# Fitting a Helical Minibinder to Ribosomal Protein uL10

The binder covers a largely nonpolar stripe along the C-terminal helices of uL10, a large ribosomal subunit protein from Bacillota, together with an adjoining patch of strand and loop bordered by acidic side chains. All structures here are computed, and every change in binding is a prediction rather than a measurement.

Target sequence: MPATKKEKDQAIAELKESFSNAKVIVFTEYRGLNVKSLSALRRKMREAGGRLIVSKNTIATLAARETGLEGLEPFLTGPTALAFGFDDLVSVPKLITQFDKDYKQFQFKGGVVEGTVIGKDDVRNLAELPPREVLLAQVTGGFQASLYGLVNVLHGNIRKLVYAVEAVREKKAQEAS

Starting binder sequence: SEEEEIASRMIANLERQFDRTERLLDKRERELDRKGPKAKQERKRYNLIKKMFDNYFRKFERLKKENEELIALDNS

Structure prediction before any mutation:
Amino acid sequence: MPATKKEKDQAIAELKESFSNAKVIVFTEYRGLNVKSLSALRRKMREAGGRLIVSKNTIATLAARETGLEGLEPFLTGPTALAFGFDDLVSVPKLITQFDKDYKQFQFKGGVVEGTVIGKDDVRNLAELPPREVLLAQVTGGFQASLYGLVNVLHGNIRKLVYAVEAVREKKAQEAS
Amino acid sequence: SEEEEIASRMIANLERQFDRTERLLDKRERELDRKGPKAKQERKRYNLIKKMFDNYFRKFERLKKENEELIALDNS
């Protein structure tokens, strides 16, 4: 039975909010997991500060497009579950990579880190990072933590520039009418 | 216009920030090259950071071009 327009719009809106708020997203294929294993994964996801959302690929594609994420089409094939990490970059990738090792029917495809599309190996590399508290303690000897901070500042300033260019576009449209 | 001036100043500032950050990334890459296999984990982290930087730089270049095109509409 097809979803109503209202139900479809609500599903899109919920995914858009999750895409916008997530620090990391891992795209998983869960086909073949029994209900017990899927429930265990959902519980572990909540404990890790994340959320597992099973969504139709057309809905996820629309939500991603509306939040400015491009290049996700290879990940949105077949039955897909979206594993969102809201609190840090590591906990959800660590959990997902462990599930991939423990369950033959479970696979992950790739992900998104702070708006950047990443591959399967990148997700594994994220899972190997120390916890946030340990990473921060390494900053005194870790040049990479300073670079990560600088690159994140660039991301924030790009978002501000988007708004500034949109303001120019709107001003030009007003002047033309 | 005020909007054009704001966007132009942001672009100039961001250009300098990207240039500085790129130089630091290049310096880090040379350090990791010198260390070789001993820095395997540090290299993985660097590669992720570099991928993020490249993604943001591409977005920045697109925004610069869009802004230039918008300003050019007044001049034609």

The binder has 76 residues and two helices. Helix 1 follows the target's stripe from K172 back to F143. Helix 2 begins beside target N125 and L129, passes T116, and returns along the stripe. Each mutant is built on, and compared with, the best design so far, called the working design.

## 1. Mutant E3->V, E42->L

It would seem that E3->V with E42->L leaves predicted affinity about where it was. In helix 1, V3 keeps the glutamate's contacts with target A167 and V168 but loses K171, which binder S1 picks up. In helix 2, E42 only grazes target Q144, whereas L42 forms a backbone hydrogen bond to it. These small exchanges bring no evident net gain, and neither mutation is kept.

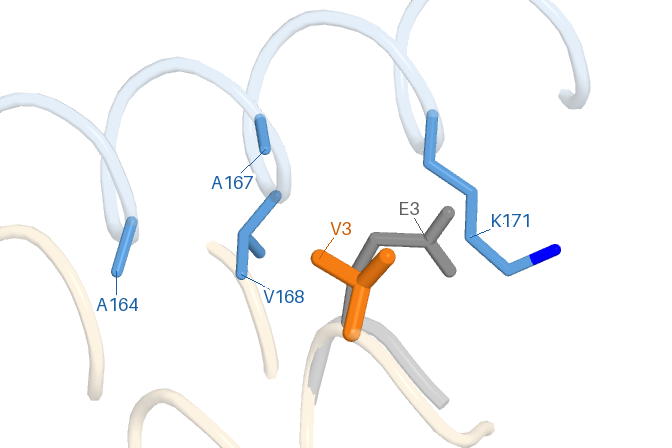
E3->V beside target A167, V168 and K171, with the old side chain gray, the new one orange and target residues blue. The close-ups each come from a single predicted structure, whose polar contacts are dashed; only those that persist from model to model count as bonds in the text.

## 2. Mutant E66->K

From what the model says, E66->K likely has little effect on binding. Late in helix 2, E66 forms a salt bridge with target R169. Lysine reverses the charge and rests against target V165 instead. The salt bridge may be worth little, as exposed ones often are, or the new contact may compensate. E66 stays.

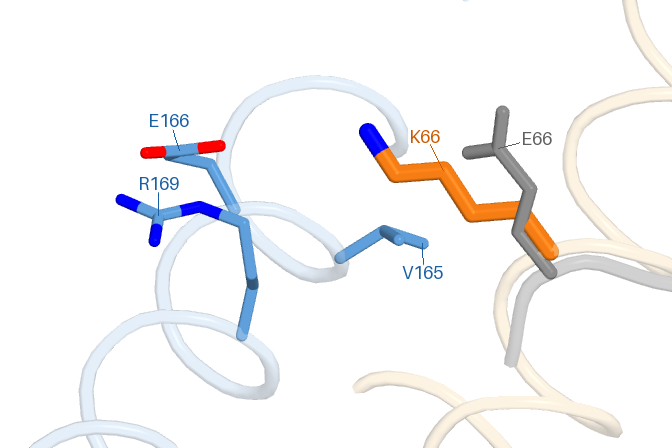
E66->K near target V165, E166 and R169.

## 3. Mutant R45->P

Following R45->P, the binder is expected to hold the target about as tightly as before. R45, in helix 2, lies against target L129, while proline only skims L129 and Q144. Since proline has neither arginine's reach nor its charge, and can disturb a helix, the result suggests that arginine contributes little here. The mutation is not adopted.

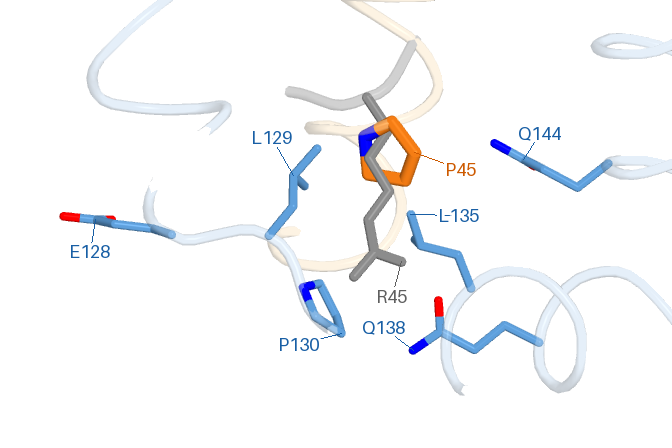
R45->P with target L129, Q144 and neighboring residues.

## 4. Mutant K44->I

K44->I appears to raise predicted affinity. In helix 2, K44 touches target N125 and forms a salt bridge with E128. Isoleucine keeps N125 and adds L129, a natural partner for a branched hydrocarbon. Nearby, binder K40 takes over the bridge to E128, Q41 meets L129, and L48 meets target V113. The gain plausibly comes from adding nonpolar contact while a neighbor preserves the charge pair. This mutant becomes the working design.

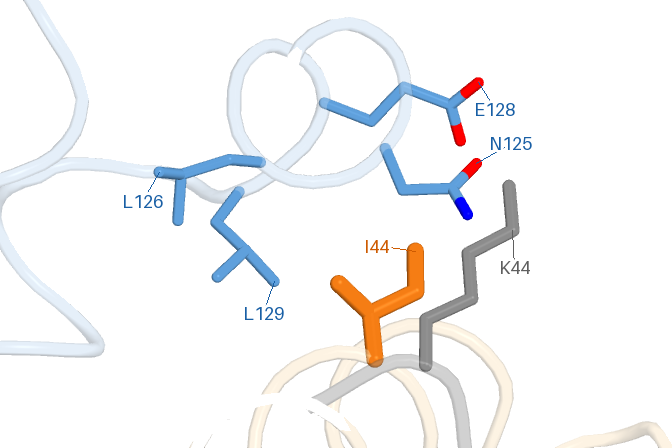
K44->I beside target N125, L126, E128 and L129.

## 5. Mutant R45->K, L48->M

The model indicates that R45->K with L48->M likely diminishes binding. In the working design, R45 only brushes target E133 and V134; lysine lies against L129 and Q144. Further along helix 2, M48 keeps the leucine's contact with target V113 and extends to I118 and L126. The added contacts do not explain the decline, which cannot be assigned to either mutation. Both are discarded.

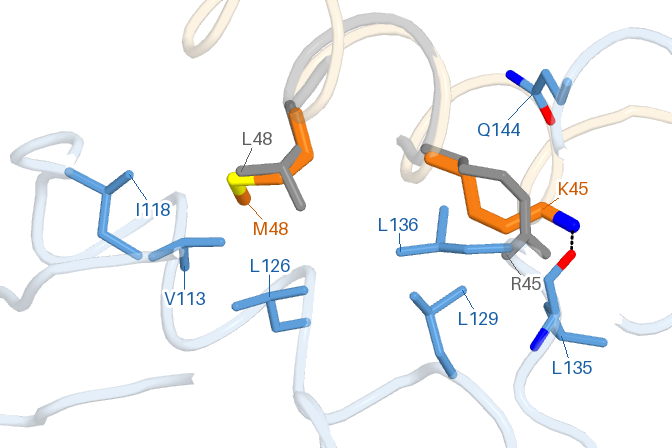
R45->K and L48->M among target V113, I118, L126, L129 and Q144.

## 6. Mutant I71->M

After I71->M, predicted binding is about as tight as in the working design. Near the end of helix 2, both side chains sit at the very edge of contact with target K172, although binder D74 loses some contact with that lysine. The position seems too peripheral for this nonpolar exchange to matter. I71 stays.

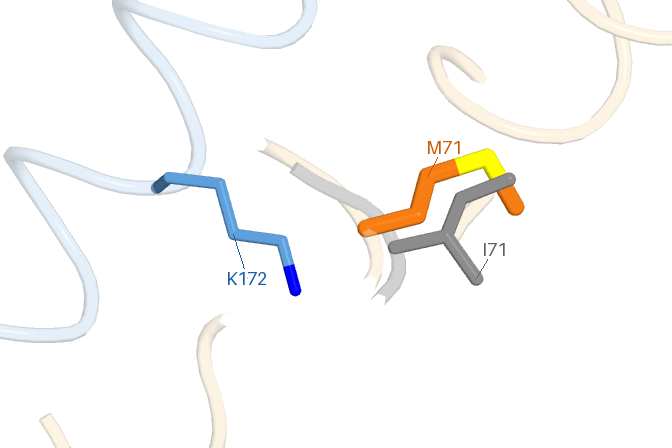
I71->M near target K172.

## 7. Mutant T21->H

It would seem that T21->H leaves computed affinity essentially unchanged. T21, in helix 1, touches target L154, and the larger histidine reaches L150 as well. Meanwhile binder F53 loses contact with target V151. The site accommodates a ring, but the gain on one helix may be offset on the other. T21 is retained.

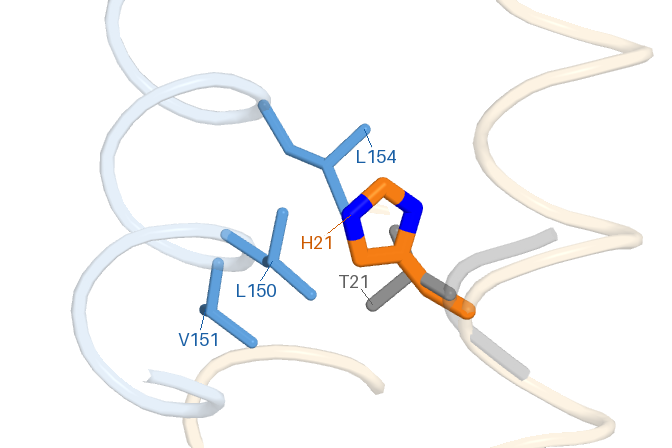
T21->H beside target L150, V151 and L154.

## 8. Mutant L24->I, L25->Y

According to the model, L24->I with L25->Y likely weakens binding. Both helix 1 leucines rest on target L147. I24 shifts to L150, while Y25 stays on L147 and hydrogen-bonds to its backbone. Elsewhere, binder M10, K40 and Q41 lose their respective contacts with target K160, E128 and L129. Such scattered losses suggest a shift in how the binder sits, though either mutation could cause it. Both are dropped.

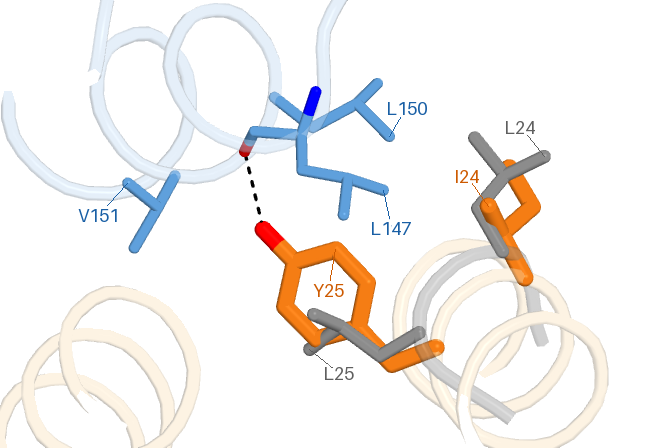
L24->I and L25->Y beside target L147, L150 and V151.

## 9. Mutant R45->M

Following R45->M, the binder is predicted to grip the target more tightly. Where arginine only skirts target E133 and V134, methionine settles against L89, A137 and Y148. Binder E66 also gains contact with target R169. Long, flexible and uncharged, methionine can probably enter a nonpolar recess that proline is too short to reach and that charged arginine or lysine would suit poorly. M45 joins I44 in the working design.

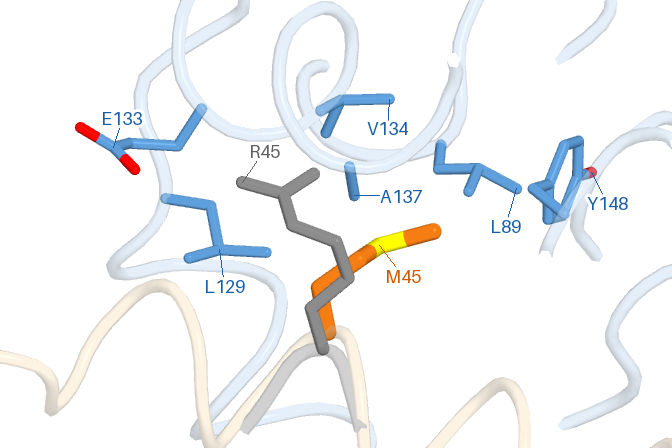
R45->M among target L89, L129, E133, V134, A137 and Y148.

## 10. Mutant F53->L

F53->L appears to leave predicted affinity where it was. F53, midway along helix 2, spans target V151 and L154, whereas leucine reaches only V151. Binder L25 loses target L147, and E66 moves away from both target R169 and the like-charged E166. A smaller nonpolar residue seems adequate, perhaps because other binder residues also cover L154. F53 stays.

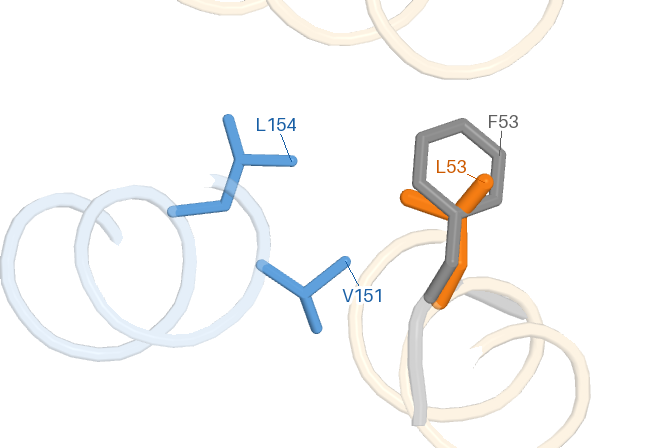
F53->L beside target V151 and L154.

## 11. Mutant E3->L

From what the model says, E3->L likely makes little difference to binding. Leucine keeps target A167 and K171 but gives up V168. Binder N67 loses target V165, and E66 is no longer close to the like-charged target E166. Together with the earlier valine mutant, this suggests that the tip of helix 1 is tolerant but gains little from a nonpolar side chain. E3 remains.

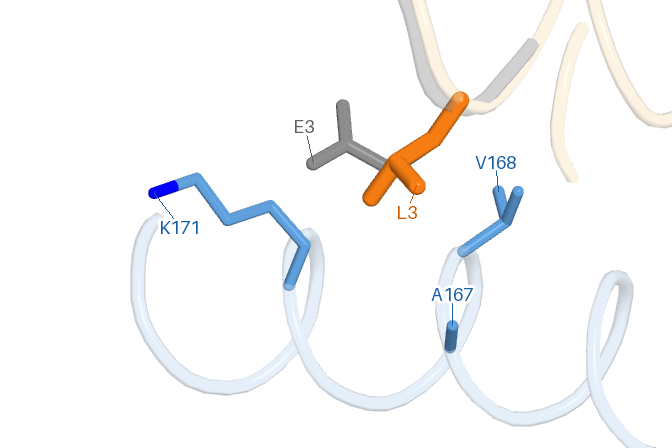
E3->L beside target A167, V168 and K171.

## 12. Mutant M45->L, Y56->L

With M45->L and Y56->L, the binder is expected to bind far less tightly. L45 leaves the recess formed by target L89, A137 and Y148 and touches Q144 instead. In mid-helix 2, Y56 hydrogen-bonds to target H155 and the backbone of E114. L56 lies against V151, L154 and H155 but can form neither bond. Binder F53 and E66 also lose target V151 and V165, respectively. Either mutation could be costly, and both are rejected.

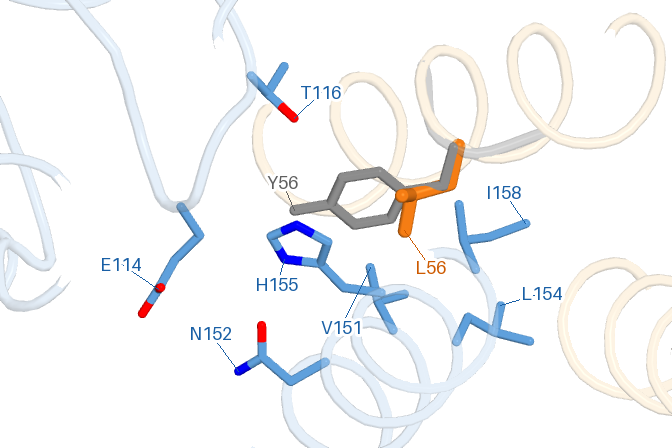
Y56->L, one of the paired mutations, near target E114, V151, L154 and H155.

## 13. Mutant Q41->Y, I49->T

It would seem that Q41->Y with I49->T leaves predicted affinity higher. Early in helix 2, Y41 meets the same target residues as glutamine, L129, P130 and E133, but offers them a broad ring. T49 keeps target V151 while giving up isoleucine's contacts with L147 and Y148. Binder E66 also eases away from target E166 and R169. The ring may fit the loop better, but the contacts do not settle which mutation helps. Both enter the working design.

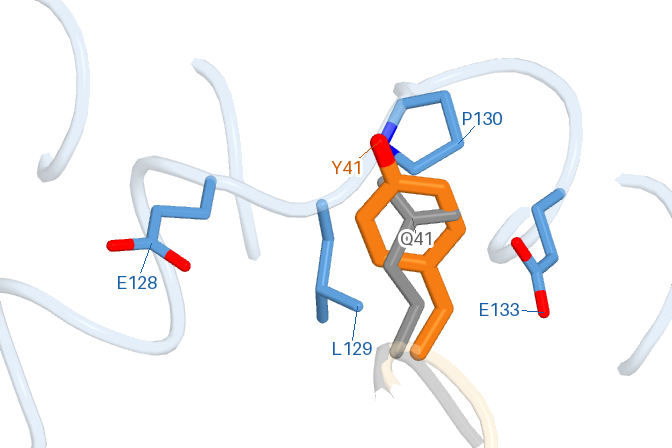
Q41->Y, one of the paired mutations, beside target E128, L129, P130 and E133.

## 14. Mutant F18->Y, L24->M

The model suggests that F18->Y with L24->M likely reduces binding. In helix 1, Y18 keeps the phenylalanine's contacts with target L154 and I158, and M24 adds L150 to L147. Binder T21 also reaches L150, while Y41 loses target E133. Placing a hydroxyl in nonpolar surroundings without a hydrogen-bond partner could be costly, but the methionine's effect is not separated from it. Neither is kept.

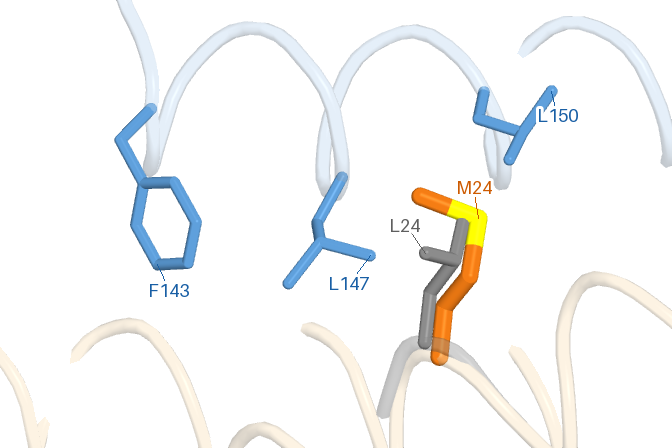
L24->M, one of the paired mutations, beside target F143, L147 and L150.

## 15. Mutant R28->L, T49->W

Following R28->L and T49->W, the binder is predicted to hold the target less tightly. R28, in helix 1, hydrogen-bonds to target Q144 and touches L147; leucine meets F143 and Q144 without that bond. W49 trades target V151 for Q144, L147 and Y148. Among other shifts, binder M45 loses target L89 and Y41 loses E133. The bulky tryptophan may displace its neighbors, or the lost hydrogen bond may matter. Both mutations are set aside.

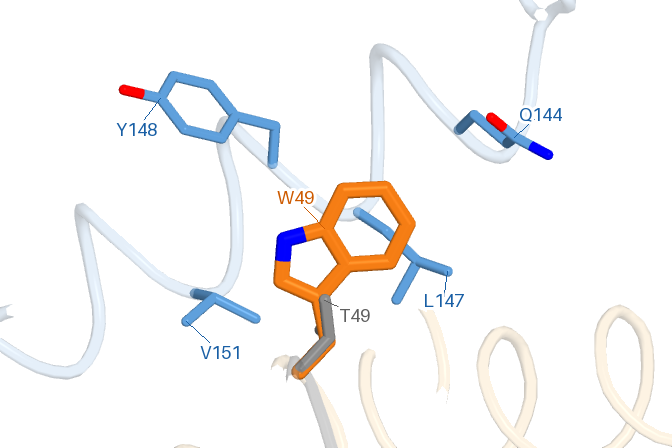
T49->W, one of the paired mutations, among target Q144, L147, Y148 and V151.

## 16. Mutant L48->A

L48->A appears to leave predicted affinity much lower. L48 rests against V113 on a target strand, while alanine touches I118 instead. Binder Y41 shifts from target P130 and E133 toward L89 and V113, and K40 loses its salt bridge to E128. Removing most of the side chain probably leaves a gap around which the interface rearranges. Bulk alone may not suffice, since the mutant containing M48 also fared worse. L48 stays.

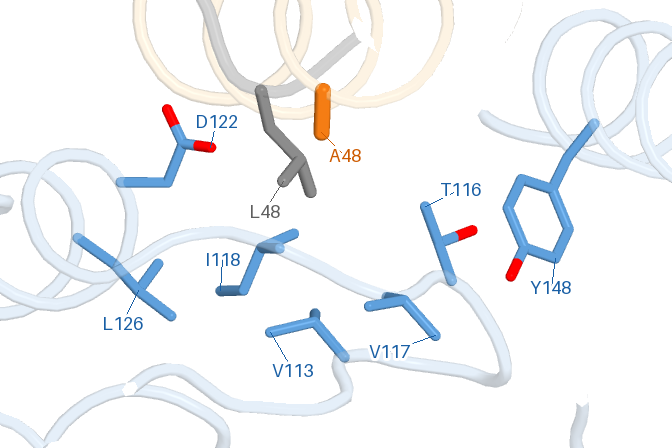
L48->A near target V113, I118, L126 and Y148.

## 17. Mutant A7->G, M52->V

From what the model says, A7->G with M52->V likely diminishes binding greatly. In helix 1, glycine nearly loses the alanine's contact with target A164. In helix 2, M52 spans target V113, E114, T116, Y148 and V151, whereas valine reaches only T116 and V151. Both replacements are smaller and less favorable to a helix, so poorer filling and poorer stability are each plausible. Their shares are unresolved, and neither is adopted.

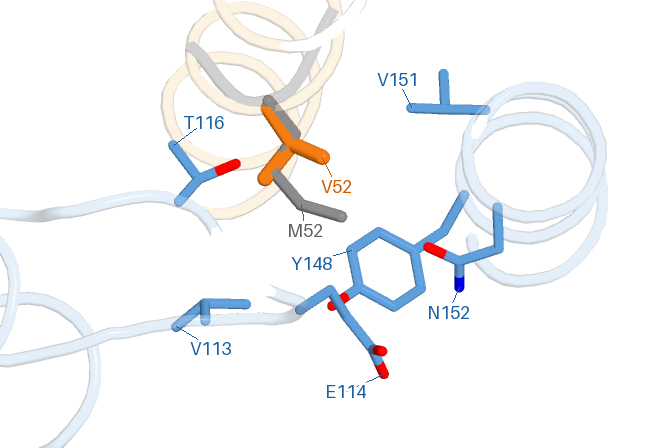
M52->V, one of the paired mutations, among target V113, E114, T116, Y148 and V151.

## 18. Mutant Y56->L

After Y56->L alone, the binder is expected to bind less tightly. Leucine touches target V151, L154, H155 and I158 but forfeits the hydrogen bonds to H155 and the E114 backbone. Binder N55 also loses its bond to the target G115 backbone, though T49 gains one to Q144. Broader nonpolar contact apparently cannot replace tyrosine's polar links. The larger drop in mutant 12 hints that M45->L added harm, although the backgrounds differ. Y56 stays.

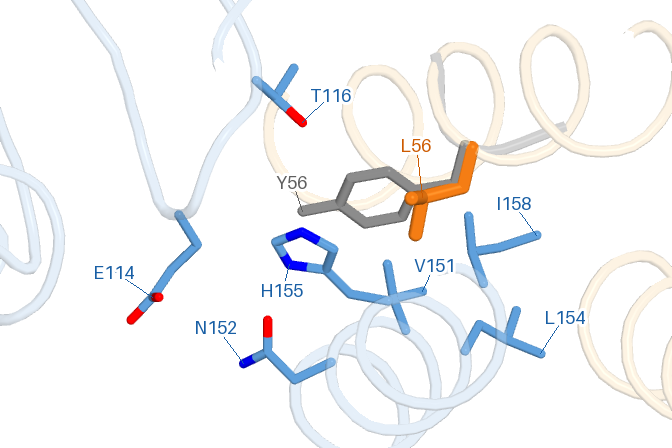
Y56->L among target E114, T116, V151, L154, H155 and I158.

## The resulting design

The best design overall is mutant 13, which carries Q41->Y, K44->I, R45->M and I49->T, all in helix 2. Its modelled interface is confident, and it is predicted to bind far better than the starting design.

Final binder sequence: SEEEEIASRMIANLERQFDRTERLLDKRERELDRKGPKAKYERIMYNLTKKMFDNYFRKFERLKKENEELIALDNS

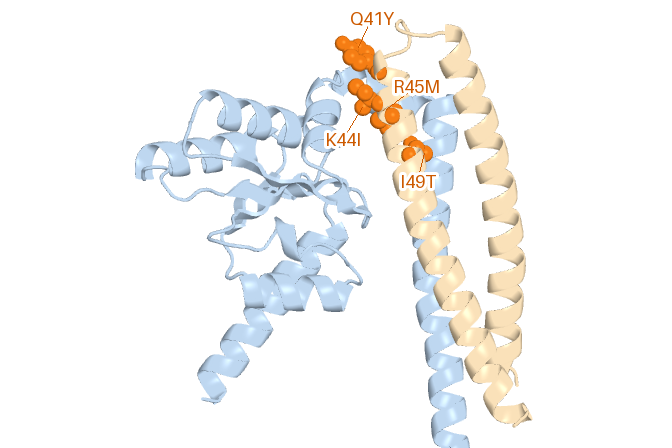
The final complex, with the target pale blue, the binder pale orange and side chains that differ from the start shown as orange spheres.

## What the target wants from a binder

The predictions favor nonpolar side chains where helix 2 meets the patch beside the stripe: binder I44 against target L129, a long M45 reaching L89 and Y148, and L48 on V113. They also favor Y56, whose ring touches the stripe while it hydrogen-bonds to target H155 and the E114 backbone. Y41 with T49 is favored as a pair, and M52 with A7 is worth keeping on similarly joint evidence.

Along the stripe, binder M10, I11, L14, F18, F60, L63 and L70 provide nonpolar cover from target L154 to V168, though none is tested alone. Positions 3, 21, 53, 66 and 71 tolerate the substitutions tried without predicted benefit.

The predictions argue against charged residues at 44 and 45, shrinking 48, and stripping 56 of its hydrogen bonds. Added bulk at 24, 25 or 49 calls for caution, though it is tested only in pairs. Above all, they favor side chains that fit their own site without dislodging their neighbors.